Designing a minibinder against an OmpR/PhoB-type domain

The target is an OmpR/PhoB-type domain-containing protein from Bacillales: MSALLRRRTPKSTIEVDGLLWDEDRFELTYGKHFIKLTPKEFLMVGHLMKNTNKVFTREQLIQLIWGFDSETEGRTIDSHVRNVREKIRQSGFPINDHFITVWGMGYKWIHEME

The starting binder has 85 residues: MKEEVKILIEILEKILNAIENGDDEKFEKETKKLEKEAKKMSKKDREKGLEYLKEIKKYYKDERMKRIIRNYVKHQIRELKKMLQ

Folding the sequences together gives this model.
């Protein structure tokens, strides 16, 4: 029965800069702080954390999170980003150093490798 | 207080089952029950509950969101069960 005691399925978690995103648990945490997000906010954060240092245009984020036929406007994305930044900031994570606006283009999650 | 939490857990477990099985009738029935319970709460908790329910209903039929919505509901069940401890 030792095979039944093996690890769970492949990990659905990402940890970047101390922020832990866990899809299977629907949890975003920084240290002991749980950061409550809506489903779409949770997806957006996960996608950005999987693709650090890449600029995503507002249209790219809309497509990735809502799909090609989305009715979501670009300003709606800005509202989601503002809400996410505030929720993460309240945990003490230095969100303004990581989740940045690339003026005129969109958004980026900065991570300094090594 | 514990009875109210137990009622919410029971409803959410049925919603989770409906999501997993694609049971549209059960989903509609149980989300109506959840709405009814949310409307009994204080203003702040009522707003949170209705907003939570809106998110589940909005994405229930979205296949891309099925796993996320399932986990969103499972997380809420875990949190409520902690309140019974």
């Amino acid at each position: 029965m030792s095979a039944l005691l093996r690890r769970r399925t492949p990990k659905s978690t990402i940890e970047v800069d101390g922020l832990l995103w866990d899809e299977d648990r629907f949890e975003l945490t920084y240290g002991k702080h749980f950061i409550k997000l809506t489903p779409k906010e949770f997806l957006m954060v996960g996608h950005l954390m999987k693709n650090t240092n890449k600029v995503f245009t507002r249209e790219q984020l809309i497509q990735l999170i809502w799909g090609f036929d989305s009715e979501t406007e670009g300003r709606t994305i800005d509202s989601h980003v503002r809400n996410v930044r505030e929720k993460i900031r309240q945990s003490g994570f230095p969100i303004n150093d990581h989740f940045i606006t690339v003026w005129g283009m969109g958004y980026k999650w900065i991570h300094e490798m090594e | 207080m514990k009875e109210e939490v137990k009622i919410l857990i029971e409803i959410l477990e049925k919603i989770l089952n409906a999501i997993e099985n694609g049971d549209d009738e059960k989903f509609e029935k149980e989300t109506k029950k959840l709405e009814k319970e949310a409307k009994k709460m204080s203003k702040k908790d009522r707003e949170k509950g209705l907003e939570y329910l809106k998110e589940i209903k909005k994405y229930y039929k979205d296949e891309r969101m099925k796993r996320i919505i399932r986990n969103y509901v499972k997380h809420q069940i875990r949190e409520l069960k902690k309140m019974l401890q």

The site has a nonpolar patch, formed by target F26, P39, F42 and L43, bordered by charged E23, D24, R25, E27, K40 and E73. The binder meets it mainly with helix 4, assisted by helix 3. Every structure and binding effect here is computed, not measured. Each trial alters the working design, meaning the best so far.

Trial 1. Carrying Y59W and I69L, the binder is predicted to be far weaker than the starting design. Binder Y59, in helix 3, lies against target K40, and I69, in helix 4, against target P39. Added bulk or shifted branching may spoil the fit, but the variant has no reliable placement to inspect. Both changes are dropped.

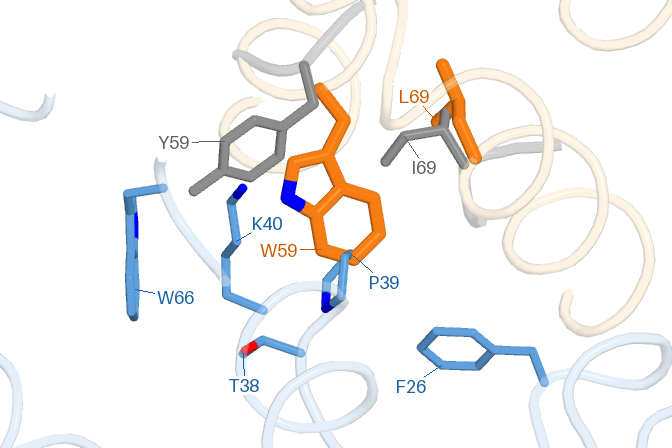
Y59W and I69L, laid onto the earlier pose near target P39 and K40, with old side chains gray, new ones orange and target residues blue. Only one of the repeated predictions is pictured each time, with dashes for its possible hydrogen bonds; a bond that most other predictions lack is treated as absent in the text.

Trial 2. The R64Y and I68R changes greatly hurt predicted binding. In helix 4, binder R64 only grazes target Q63 through G67, whereas I68 nestles among target E23, F26, P39, F42 and L43. A charge in that largely nonpolar patch is the likelier problem, though the model cannot settle on a complex. Neither is kept.

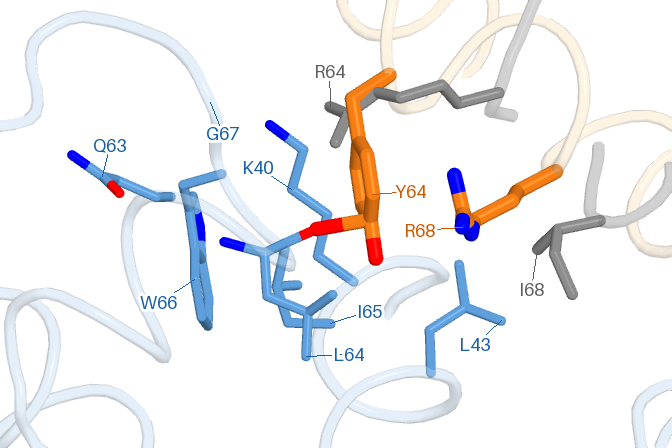
I68R and R64Y, with target K40, L43 and Q63 through G67.

Trial 3. It seems that E55D and Y72V, placed in the working design, are very unfavorable to modelled binding. Binder E55, in helix 3, touches target P39, and Y72, in helix 4, covers target F26 and P39. The shorter replacements may leave these rings exposed, but the docking becomes uncertain. The pair is discarded.

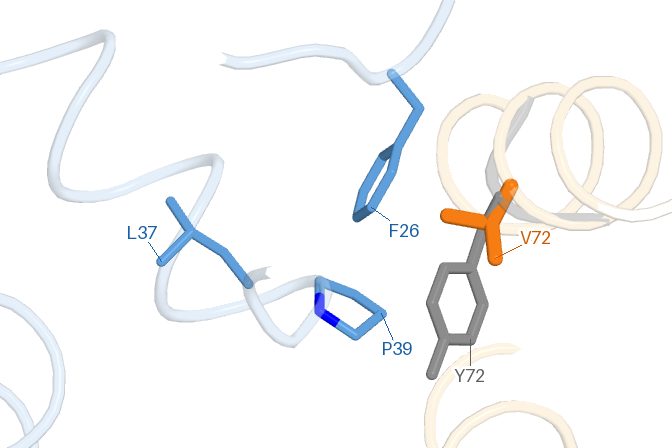
Y72V, laid onto the earlier pose beside target F26, L37 and P39.

Trial 4. With R64Y and H75Y, the binder is expected to be much weaker. Binder H75, in helix 4, rests against target E27, while R64 has only glancing contacts. Without a dependable model of the complex, neither tyrosine can be singled out, and the working design stands.

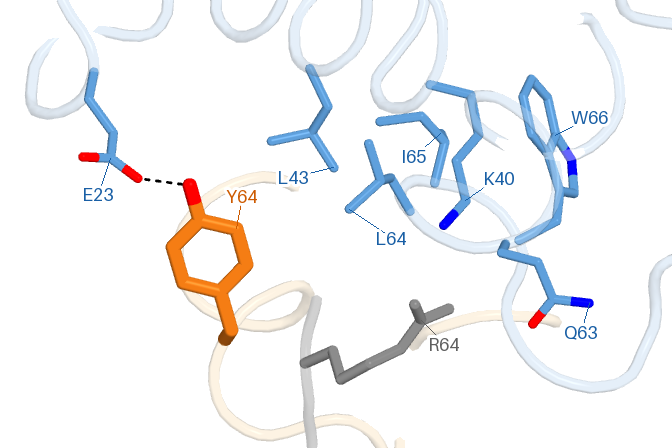
R64Y, with target K40, L43 and Q63 through W66.

Trial 5. The R78Q change hurts predicted binding. Binder R78, in helix 4, forms a salt bridge with target E27 and hydrogen-bonds to the backbone of target R25, despite their like charges. Glutamine is shorter and neutral, so it cannot supply the salt bridge, which may be why the pose becomes doubtful. Arginine stays.

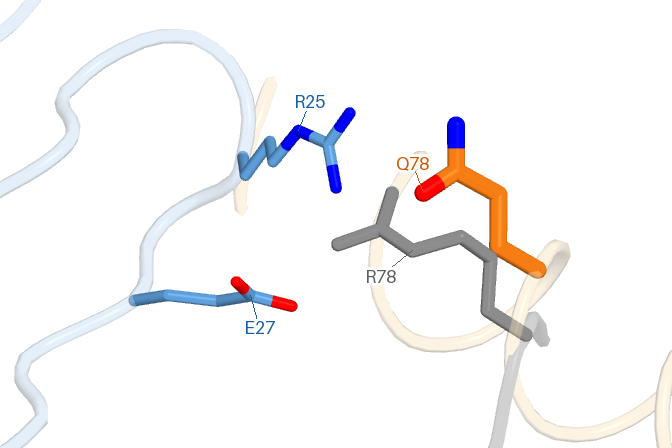
R78Q, with target R25 and E27.

Trial 6. D62E and Y72N appear highly unfavorable to computed binding. Binder D62, in a loop, has no steady partner at this stage, so suspicion falls on replacing the Y72 ring over target F26 and P39 with a small polar group. No trustworthy pose emerges to confirm this, and both are dropped.

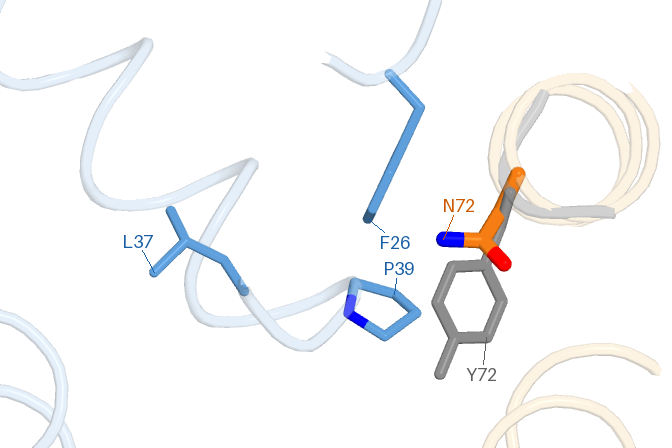
Y72N, laid onto the earlier pose near target F26, L37 and P39.

Trial 7. Carrying E55M and R64G, the binder is predicted to be far weaker. Methionine could in principle continue E55's contact with target P39, while glycine removes R64's light contacts and may loosen helix 4. The variant cannot be placed with confidence, so the cause stays open. Neither is retained.

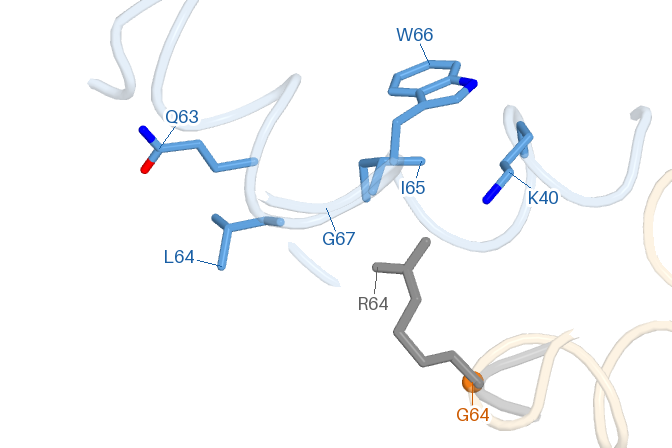
R64G, laid onto the earlier pose beside target Q63 through G67.

Trial 8. The F27V and E55Q changes help predicted binding. Binder position 27, in helix 2, has no regular target contact before or after. Q55 keeps the contact with target P39 and adds T38. A neutral amide may suit these uncharged neighbors, but F27V could also act through the binder's fold. Both enter the working design.

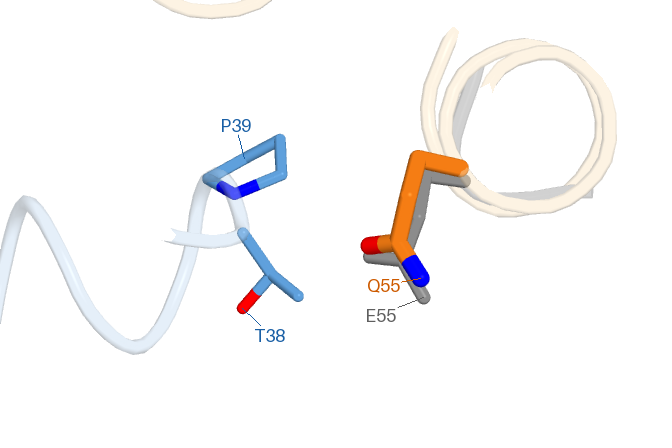
E55Q, with target T38 and P39.

Trial 9. It seems that H75K is favorable to modelled binding. In the working design, binder H75 touches target E27 and F34 and hydrogen-bonds to the R25 backbone. Lysine instead lies along F26 and E27 and makes a salt bridge with E27, the likely source of the gain. Elsewhere, binder D62 pairs with target K40, and binder M65 leaves target L43. K75 is carried forward.

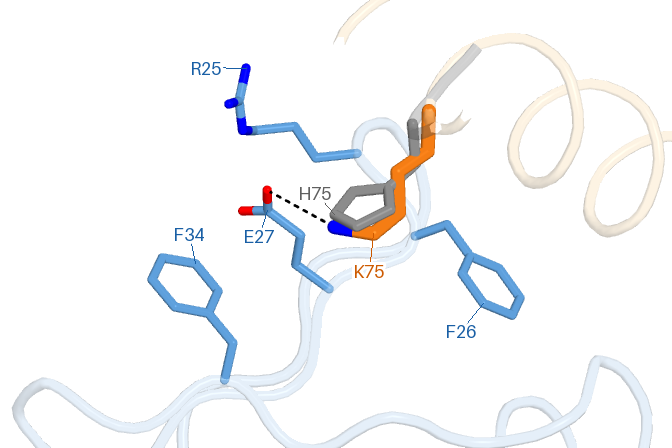
H75K, with target R25, F26, E27 and F34.

Trial 10. With K75Y, the binder is expected to be much weaker. Tyrosine still touches target F26 and E27, but the salt bridge to E27 disappears, as does the one between binder D62 and target K40. This suggests that position 75 needs charge as well as contact. Lysine stays.

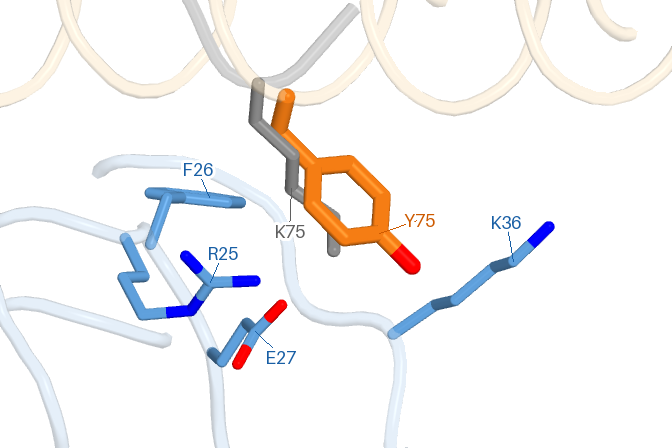
K75Y, with target R25, F26, E27 and K36.

Trial 11. The Q55K and N71E changes sharply reduce predicted binding. Binder Q55 meets target T38 and P39, while N71, in helix 4, hydrogen-bonds to the target E23 backbone and touches D24. Glutamate cannot donate that bond and may be repelled by both acids, though the binding geometry is too uncertain to clear K55. Both are dropped.

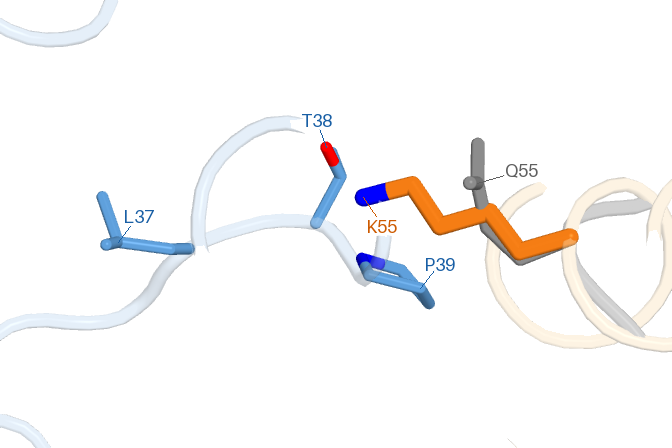
Q55K, laid onto the earlier pose near target L37, T38 and P39.

Trial 12. Q55V appears inconsequential for computed binding. Valine keeps the contact with target P39 and gives up T38. Touching T38 therefore seems dispensable, which cautions against using it to explain trial 8. The working design retains Q55.

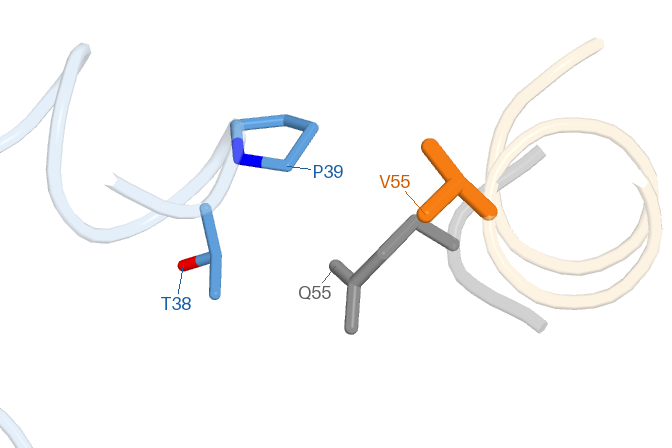
Q55V, with target T38 and P39.

Trial 13. Carrying R78Y, the binder is predicted to be weaker. Tyrosine makes no lasting target contact, forfeiting both the salt bridge to target E27 and the hydrogen bond to the R25 backbone. As with glutamine, relief from the like charge of target R25 apparently does not compensate. R78 remains.

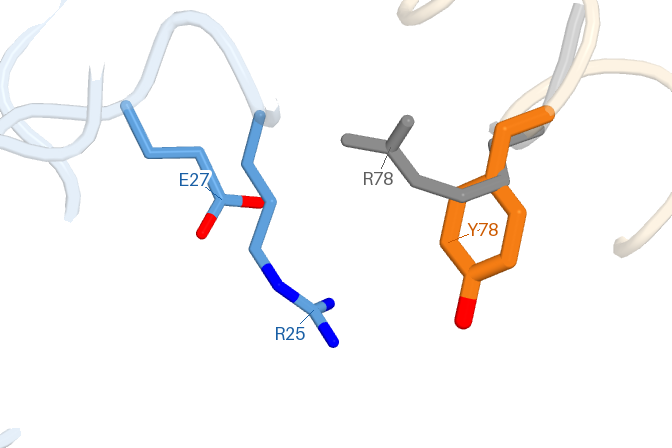
R78Y, with target R25 and E27.

Trial 14. The E25K and Y59N changes greatly help predicted binding. Binder position 25, in helix 2, stays clear of the target. Y59 leans on target K40 and hydrogen-bonds to target E73, whereas N59 only brushes P39 and K40. Binder M65 regains target L43. The contacts do not readily explain so large a gain: less bulk may let the binder seat better, or the charge reversal may matter. Both are carried forward.

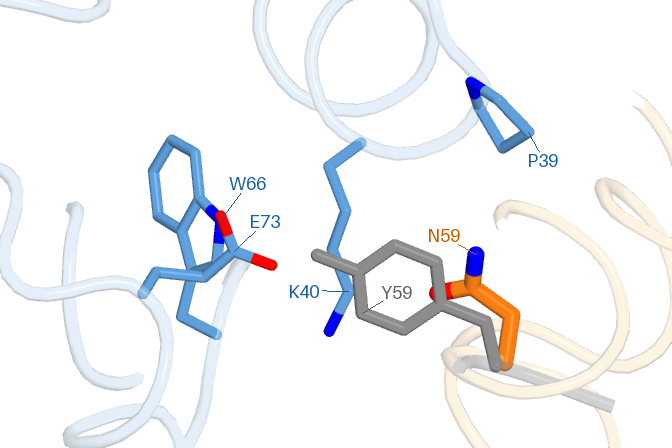
Y59N, with target P39, K40, W66 and E73.

Trial 15. It seems that I68T and Y72F are strongly unfavorable to modelled binding. Binder F72 covers target F26 and P39 just as tyrosine does. T68 keeps those partners too, but loses E23, F42 and L43. The D62–K40 and M65–L43 binder–target contacts also vanish, although binder R67 gains contact with target E23. The smaller, polar threonine probably underfills the patch, but losing the tyrosine hydroxyl may contribute. Neither is kept.

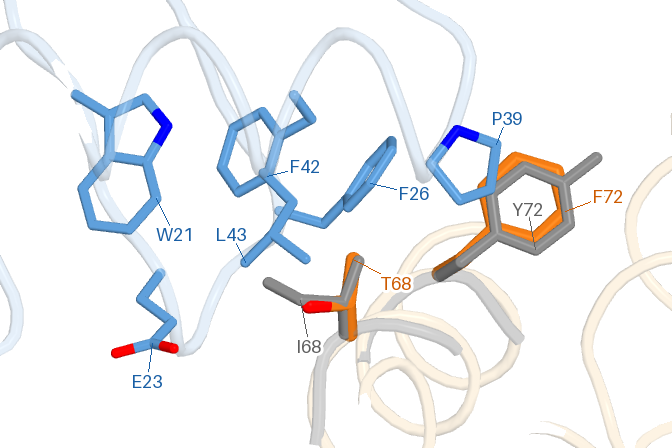
I68T and Y72F, with target E23, F26, P39, F42 and L43.

Trial 16. With K58H and N59L, the binder is expected to be weaker. Binder K58, in helix 3, has a salt bridge to target E73, which histidine scarcely reaches. L59 sits more firmly against target P39 and K40 than asparagine does, but binder D62 loses its pairing with K40. The lost salt bridges plausibly outweigh the extra contact. Both changes are discarded.

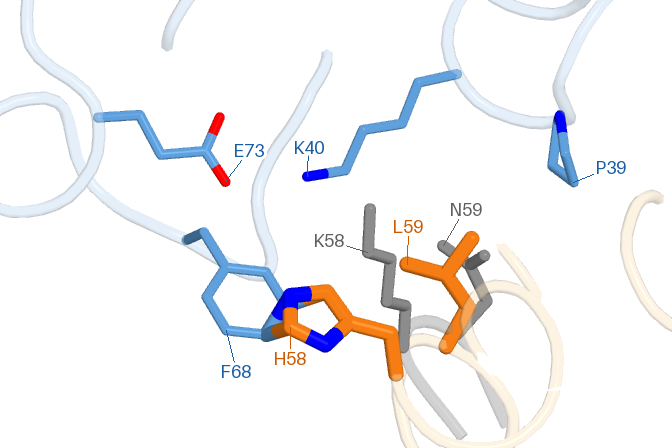
N59L and K58H, with target P39, K40, F68 and E73.

Trial 17. The I69M and R78K changes hurt predicted binding. Binder M69 preserves the contact with target P39. K78 stays near the positive target R25, yet loses both the backbone hydrogen bond and the salt bridge to E27. New contacts from binder N59 to target K40 and binder R64 to the target I65 backbone do not make up the difference. Arginine's longer reach and multiple hydrogen-bond donors probably matter, though M69 may share the blame. Neither is kept.

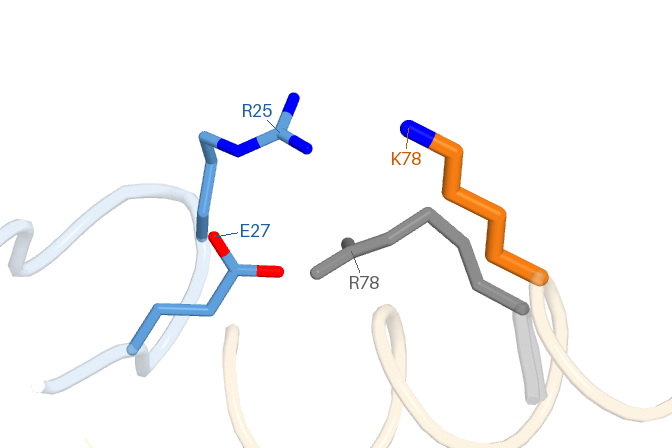
R78K, with target R25 and E27.

The best design overall comes from trial 14. It carries E25K, F27V, E55Q, Y59N and H75K, has a confidently modelled interface, and is predicted to bind far better than the start.

Final sequence: MKEEVKILIEILEKILNAIENGDDKKVEKETKKLEKEAKKMSKKDREKGLEYLKQIKKNYKDERMKRIIRNYVKKQIRELKKMLQ

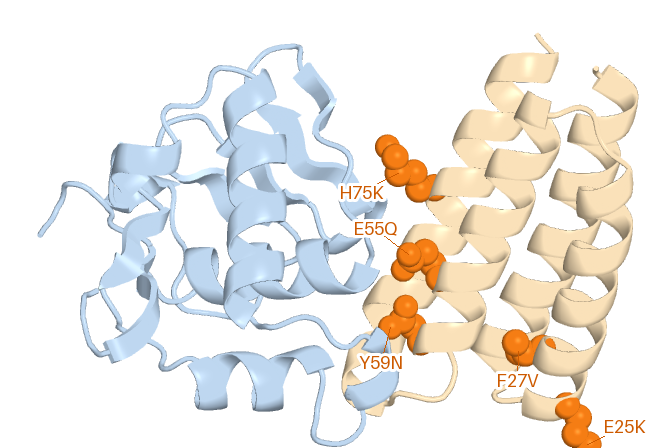
The final complex, with the target pale blue, the binder pale orange and side chains that differ from the start as orange spheres.

At the center of this site, the predictions favor nonpolar cover for target F26, P39, F42 and L43, supplied by binder I68, M65, I69 and the ring of Y72. Around it they favor complementary charges: binder K75 and R78 for target E27, K58 for E73, R67 for E23 and D24, and D62 for K40. Binder N71 adds a hydrogen bond to the target E23 backbone. Position 55 accepts glutamine or valine, and the best design has a small polar residue at 59.

Single changes give the clearest warnings: avoid tyrosine at binder position 75, and glutamine or tyrosine at 78. Paired changes argue more tentatively against polar or charged residues at 68, small residues at 72, an acid at 71, and losing the lysine at 58.